Changing a minibinder against a Deinococcus HARE-type HTH protein

The target, a HARE-type helix-turn-helix domain protein from Deinococcus: MKHAWQYVLKAAKTLHAQGQATFSPQQIVEVALGLGWAGKPQTVQHHVCNQMRADISNAPYPYLDYLGSATYRLNEEGKRAAEGL

The starting binder, 93 residues long: NLLEDDGYVIFVIAGKAYIYFEKLEDGIDHLKQMGFSDEEVREVFELVKAEGDNKPVKYKKYNDDDITYKLRFMPVPKKDLKRMLRRLRRELR

Folding the sequences together gives this model.
Amino acid sequence: MKHAWQYVLKAAKTLHAQGQATFSPQQIVEVALGLGWAGKPQTVQHHVCNQMRADISNAPYPYLDYLGSATYRLNEEGKRAAEGL
Amino acid sequence: NLLEDDGYVIFVIAGKAYIYFEKLEDGIDHLKQMGFSDEEVREVFELVKAEGDNKPVKYKKYNDDDITYKLRFMPVPKKDLKRMLRRLRRELR
């Protein structure tokens, strides 16, 4: 696993396996660090908030739905992408 | 308060995505989701005020030259949003 978006998807799967269907950016960062993300924590946080929001028109990895109030979930495309990890 | 009304364009980091908010408070909440403190939000607004209306502001919140935020706060009437976003994407390339 090499890219920040892959770590976000794995972190979301980890949280889902723990019973969380939704998550915050900080929860994803904490899990991604535990999974061995070696880059800057804010890179992961920024991916959740910007590059991975499906409602942002030019998001390159639109695998998350934003539900308001700093709350996110995997969308269907994100679930499929996470299966390939 | 530097910006009040109808909509704001916040262009946040790395140049790959930017996001529109209809309310300033939602844009402030987005900065906080990005890890900005209340003081850092205030510093951003002072830079936006100093740079004027349409110029992106570069903000550096870490002691790390690799991370610079490109931020813009501007009121945009909803009817003009699509046109403005198209212009901003060209200007920020």

The site centers on the target's helical stretch from Gln42 to Gln51, flanked by a loop carrying Ile56 and Asn58 and by strand residues Tyr66 and Tyr72. The binder meets it with its first helix and several strands. All structures and outcomes here are computed predictions, not laboratory measurements. Each step changes the binder and is compared with the reference, the best design so far.

The first step, alanine 17 to arginine, tyrosine 18 to arginine and tyrosine 62 to glutamate, is predicted to impair binding. Binder Ala17 and Tyr18 graze target Ile56 and Asn58, and Tyr62 rests on target Gln42. The variant has no reliable pose, so any of the new charges could be responsible.

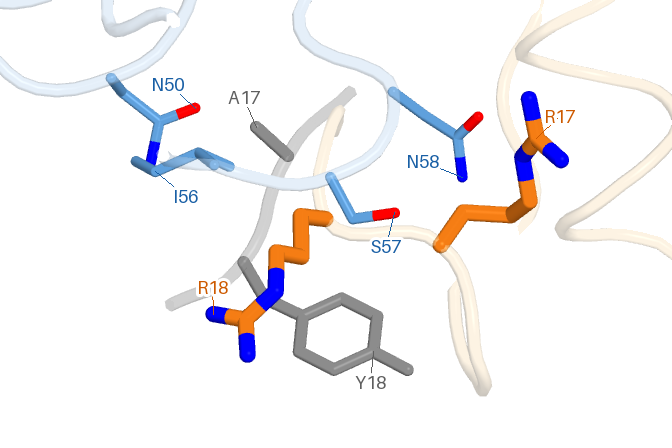
Binder changes tyrosine 18 to arginine and alanine 17 to arginine near target Asn50, Ile56, Ser57 and Asn58, with old side chains gray, new ones orange and target residues blue. Throughout, dashed lines are the polar contacts of just the one model drawn; only those that persist from model to model count as bonds in the text.

With alanine 17 to leucine, tyrosine 18 to phenylalanine and methionine 34 to histidine, the binder is expected to associate less readily. Again no pose is convincing. Binder Met34 lies against target His46, Cys49 and Asn50, where a rigid, polar ring may fit less well than a flexible chain.

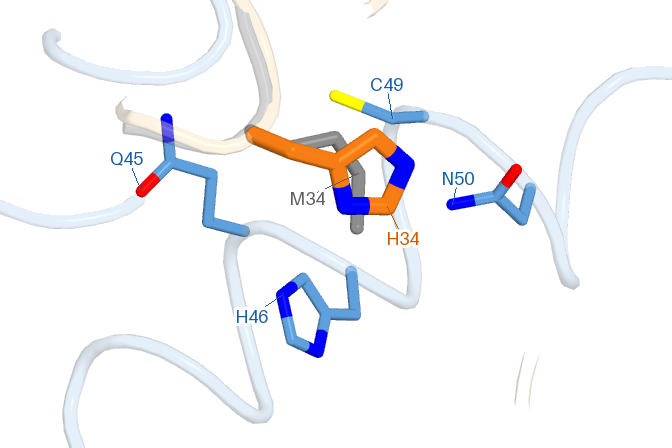
Methionine 34 to histidine, beside target Gln45, His46, Cys49 and Asn50.

Given alanine 14 to serine, alanine 17 to serine and asparagine 63 to glutamate, the variant is expected to surpass the reference. Binder Ser17 hydrogen-bonds to the backbone of target Asn58, Ser14 brushes target Gln51, and Glu63 makes no lasting contact. Small hydroxyls plausibly suit this polar surface, though the credit cannot be divided. All three changes carry forward.

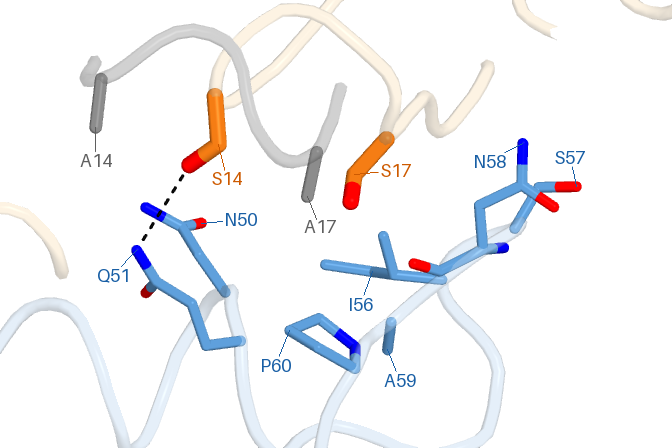
Alanine 17 to serine and alanine 14 to serine, near target Asn50, Gln51 and the Ile56 to Pro60 loop.

Histidine 30 to glutamate brings a large predicted regression. Binder His30 hydrogen-bonds to target Asn50 and Arg53, whereas the glutamate variant cannot be placed with confidence. A negative charge near arginine looks attractive, but the ring's shape and bonding geometry probably matter more.

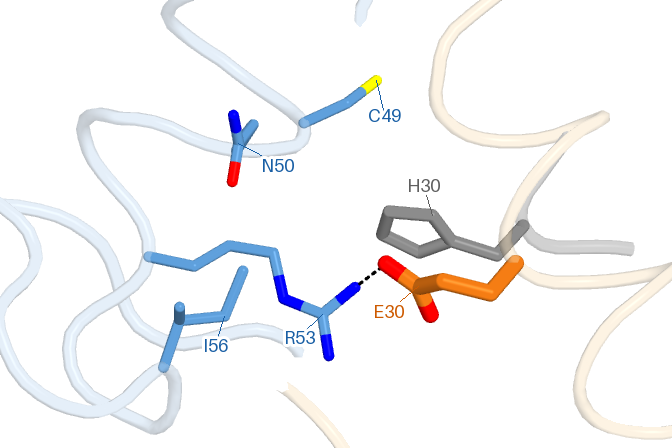
Histidine 30 to glutamate, beside target Cys49, Asn50, Arg53 and Ile56.

The predicted effect of lysine 16 to glutamine, serine 17 to phenylalanine and isoleucine 19 to valine is roughly neutral. Binder Phe17 spreads over target Asn50, Gln51 and the adjoining loop, and Val19 still touches target Ile56. Hydrogen bonds from binder positions 16, 17 and 18 to that loop disappear, perhaps cancelling the added packing. The reference stands.

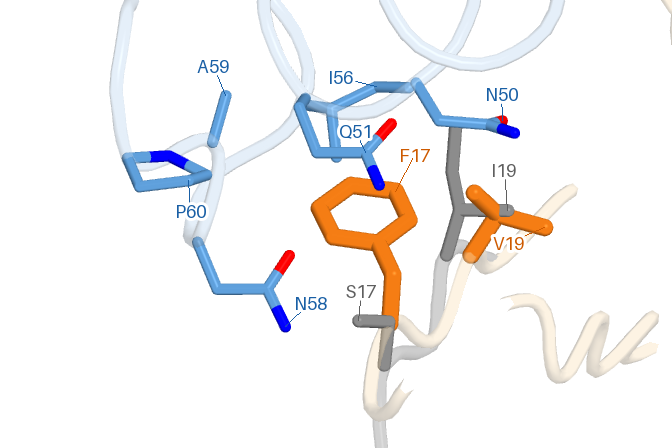
Serine 17 to phenylalanine and isoleucine 19 to valine near target Asn50, Gln51, Ile56 and Asn58, with the old binder laid onto the new pose.

In the glutamine 33 to aspartate variant, the modelled hold on the target is much stronger. The residue keeps hydrogen bonds to target Gln45 and Tyr72 and its packing on Ala70, while giving up target Tyr66 and reaching Pro25. Elsewhere, binder Ser14 engages target Asn50 and Gln51, and Ser17 switches from target Asn58 to the Asn50 backbone. The shorter side chain may let the whole face seat better. This becomes the reference.

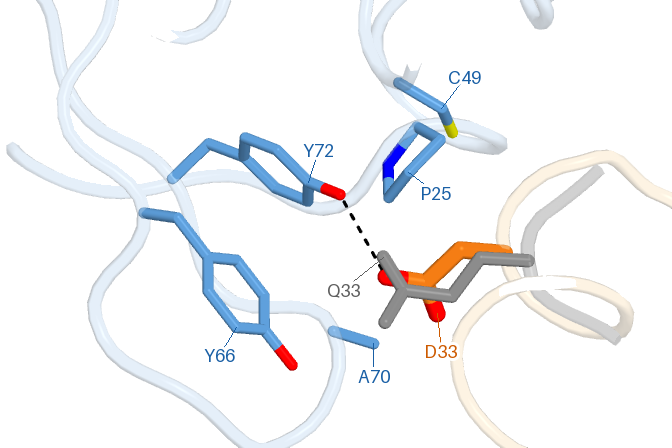
Glutamine 33 to aspartate, among target Pro25, Cys49, Tyr66, Ala70 and Tyr72.

Next, tyrosine 69 to arginine, leucine 71 to glutamine and leucine 92 to methionine are predicted to impair binding severely. Binder Tyr69 lies on target His47 and Gln51, Leu71 skims target Asn50, and the Leu92 backbone bonds to target Asn58. No dependable pose remains. Losing the aromatic ring is one plausible cause, and making a strand leucine polar is another.

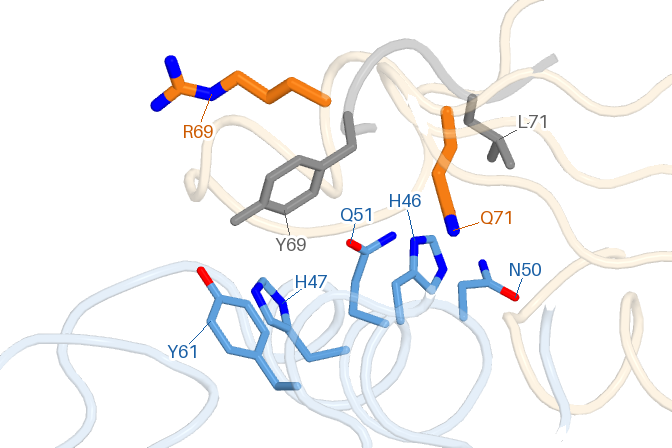
Tyrosine 69 to arginine and leucine 71 to glutamine near target His46, His47, Asn50, Gln51 and Tyr61, with the variant laid onto the earlier pose.

A binder carrying histidine 30 to lysine, aspartate 66 to glutamine and leucine 92 to glutamine is expected to associate far less readily. Its placement is uncertain. Binder Asp66 only grazes target Thr43, while His30 packs on target Cys49 and bonds to Asn50. Together with the glutamate result, this suggests that neither charge replaces the ring, although lysine is not tested alone.

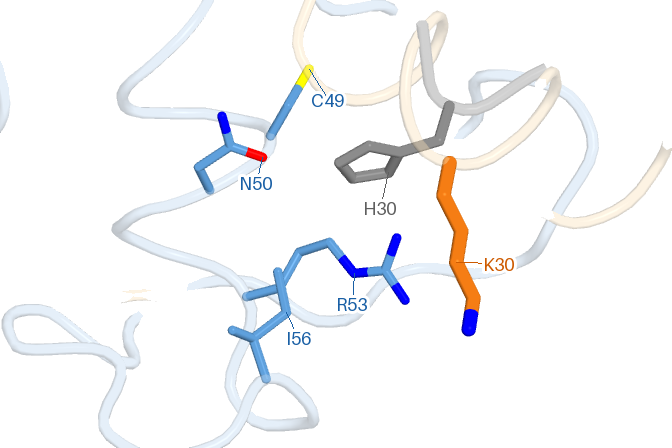
Histidine 30 to lysine near target Cys49, Asn50, Arg53 and Ile56, with the variant laid onto the earlier pose.

Given arginine 83 to lysine, the variant should about equal the reference in predicted binding. Neither side chain on the binder's third helix steadily touches the target, and the charge is conserved. The change is not kept.

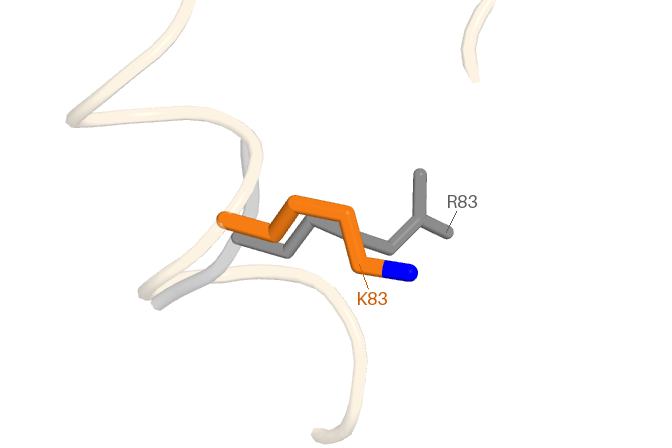
Arginine 83 to lysine, with no target residue close enough to draw.

Lysine 16 to serine, aspartate 33 to glutamine and aspartate 66 to tyrosine produce a steep computed regression. The pose shifts: binder Gln33 lacks aspartate's contacts with target Pro25 and Tyr72, Ser16 lets go of target Asn58, and Ser14 loses target Asn50 and Gln51. Binder Tyr66 finds no steady partner. Undoing the earlier aspartate gain probably contributes.

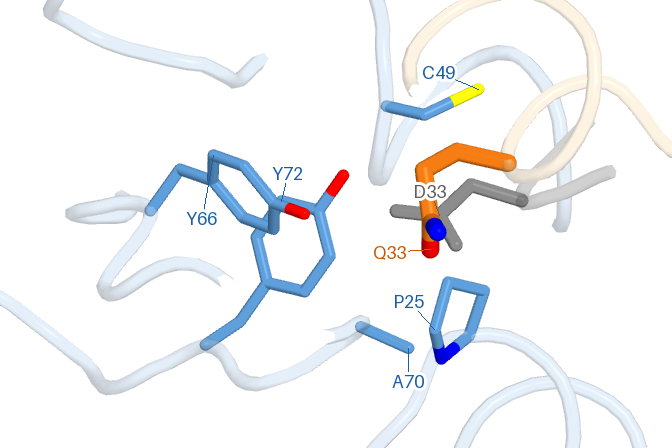
Aspartate 33 to glutamine, among target Pro25, Cys49, Tyr66, Ala70 and Tyr72.

The effect of glycine 7 to asparagine, isoleucine 67 to glycine and proline 75 to leucine is a predicted improvement. None of the new residues holds a target contact, and Ile67's packing on target Thr43 is gone, so direct contacts do not explain it. Binder Tyr62 now meets target Thr43, and Ser14 takes over target His46 from Met34. Glycine may free the neighboring binder loop, which now lies against the target's N-terminus. All three changes enter the reference.

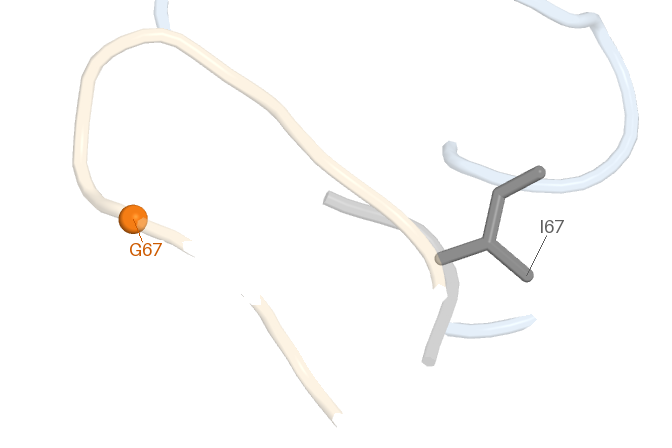
Isoleucine 67 to glycine, with the old binder laid onto the new pose and no target residue close enough to draw.

In the serine 17 to alanine variant, the modelled hold is essentially unchanged. Hydrogen bonds to target Gln51 and the Asn50 backbone give way to glancing contacts. The hydroxyl thus seems dispensable here, perhaps because it bonds about as well to water. The reference keeps serine.

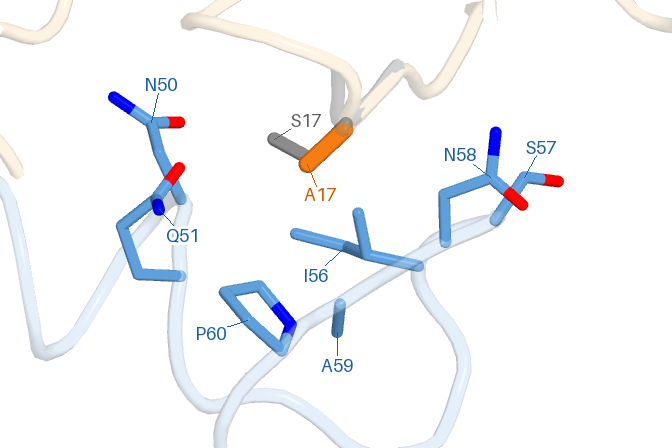
Serine 17 to alanine, near target Asn50, Gln51 and the Ile56 to Pro60 loop.

Together, serine 17 to phenylalanine, aspartate 64 to lysine and aspartate 66 to histidine are predicted to weaken binding sharply. Binder Asp64 loses its bond to the target Ala4 backbone, and Asp66 its bonds to target His3, Trp5 and Tyr61. The pose shifts, with Phe17 packing around target Asn50 and Ile56. Since phenylalanine appeared in a neutral step earlier, the lost aspartates are the likelier cause.

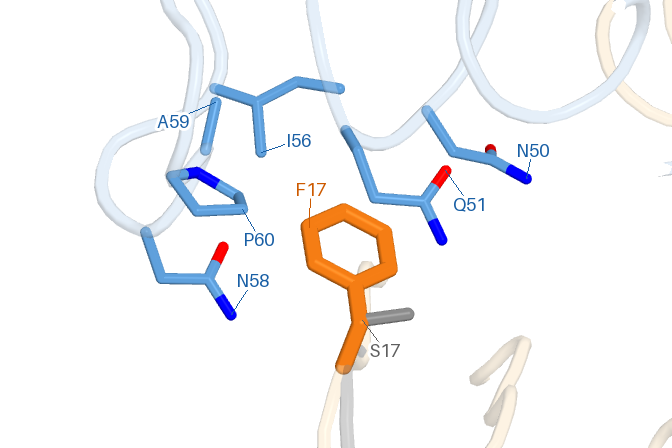
Serine 17 to phenylalanine near target Asn50, Gln51, Ile56 and Asn58, with the old binder laid onto the new pose.

With serine 14 to glutamate, lysine 16 to asparagine and methionine 34 to leucine, predicted association is much poorer. Binder Glu14 bonds to target His46, Asn50 and Gln51, Asn16 keeps the backbone bond to target Asn58, and Leu34 packs much as methionine does, adding target His46. However, binder Ser17 loses its hydrogen bonds and His30 leaves target Cys49. Crowding or burial of the glutamate's charge may outweigh its bonds.

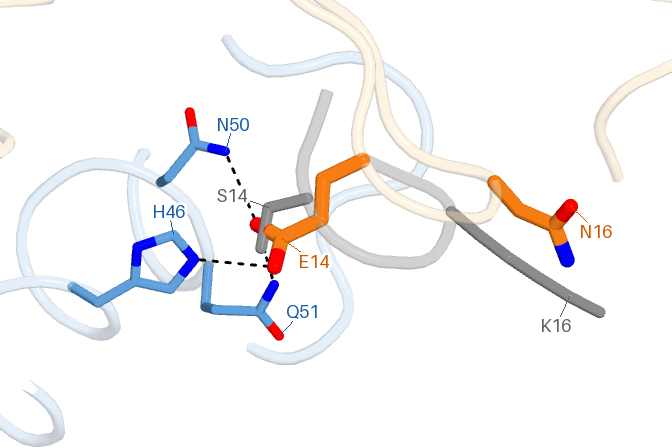
Serine 14 to glutamate and lysine 16 to asparagine, near target His46, Asn50 and Gln51.

Given glutamate 63 to valine, aspartate 65 to asparagine and aspartate 66 to asparagine, the variant is expected to fall short of the reference. Binder Val63 gains a backbone bond to target Thr43, and Asn65 stays by target Lys2. Asn66 keeps target His3 and Tyr61 but loses Trp5, and Asp64 loses its bond to target Ala4. Amides seem only partial substitutes for carboxylates, which accept hydrogen bonds better and complement nearby positive charge.

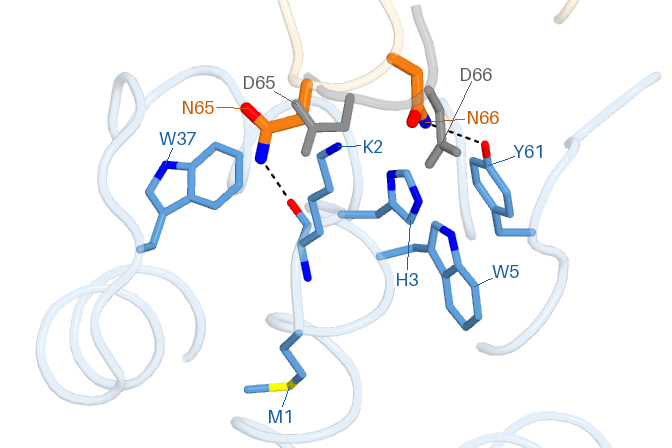
Aspartate 65 to asparagine and aspartate 66 to asparagine, near target Met1, Lys2, His3, Trp5, Trp37 and Tyr61.

Serine 14 to threonine, tyrosine 18 to phenylalanine and aspartate 66 to threonine amount to a large predicted regression. Binder Phe18 preserves the backbone pairing with target Ser57, but Thr14 loses target His46 and Thr66 merely brushes target His3. Binder Asp33 also loses its bond to target Tyr72. The changes at 14 and 66 look more responsible than the missing tyrosine hydroxyl.

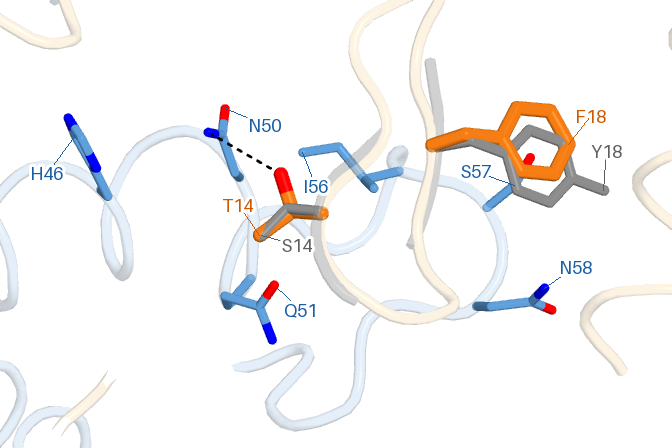
Serine 14 to threonine and tyrosine 18 to phenylalanine, near target His46, Asn50, Gln51, Ile56, Ser57 and Asn58.

The best design is the reference from the eleventh step: NLLEDDNYVIFVISGKSYIYFEKLEDGIDHLKDMGFSDEEVREVFELVKAEGDNKPVKYKKYEDDDGTYKLRFMLVPKKDLKRMLRRLRRELR

It carries Asn7, Ser14, Ser17, Asp33, Glu63, Gly67 and Leu75. Its interface is modelled with confidence, and its predicted binding is far better than the start's.

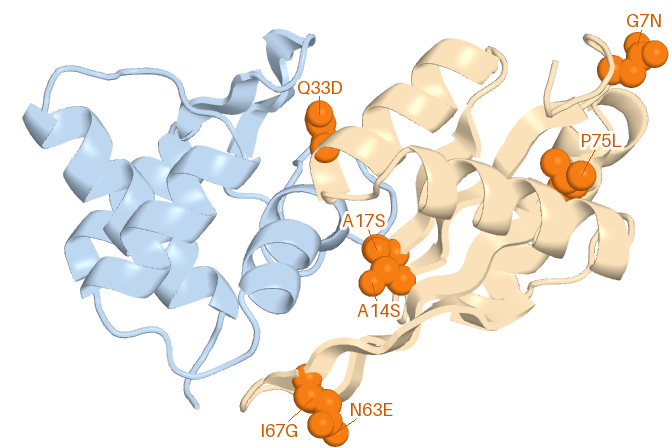
The final complex, with the target pale blue, the binder pale orange and side chains that differ from the start as orange spheres.

For this target, the predictions most clearly favor two binder residues, each tested by a single change: the short Asp33 by target Pro25, Ala70 and Tyr72, and the His30 ring against target Cys49 and Asn50. Evidence from combined changes favors a small serine at 14 facing target His46 and Gln51, methionine at 34, aromatic Tyr62 and Tyr69 on the target helix, and aspartates at 64 to 66 against the target's N-terminus, with glycine following. Binder positions 16 to 19 line the target's Ile56 to Asn58 loop, largely through backbone bonds, and 17 accepts serine or alanine about equally. The predictions argue against swapping His30 for a charged residue, lengthening 33 to glutamine, enlarging 14 or stripping the acidic loop, even when the replacement makes new contacts.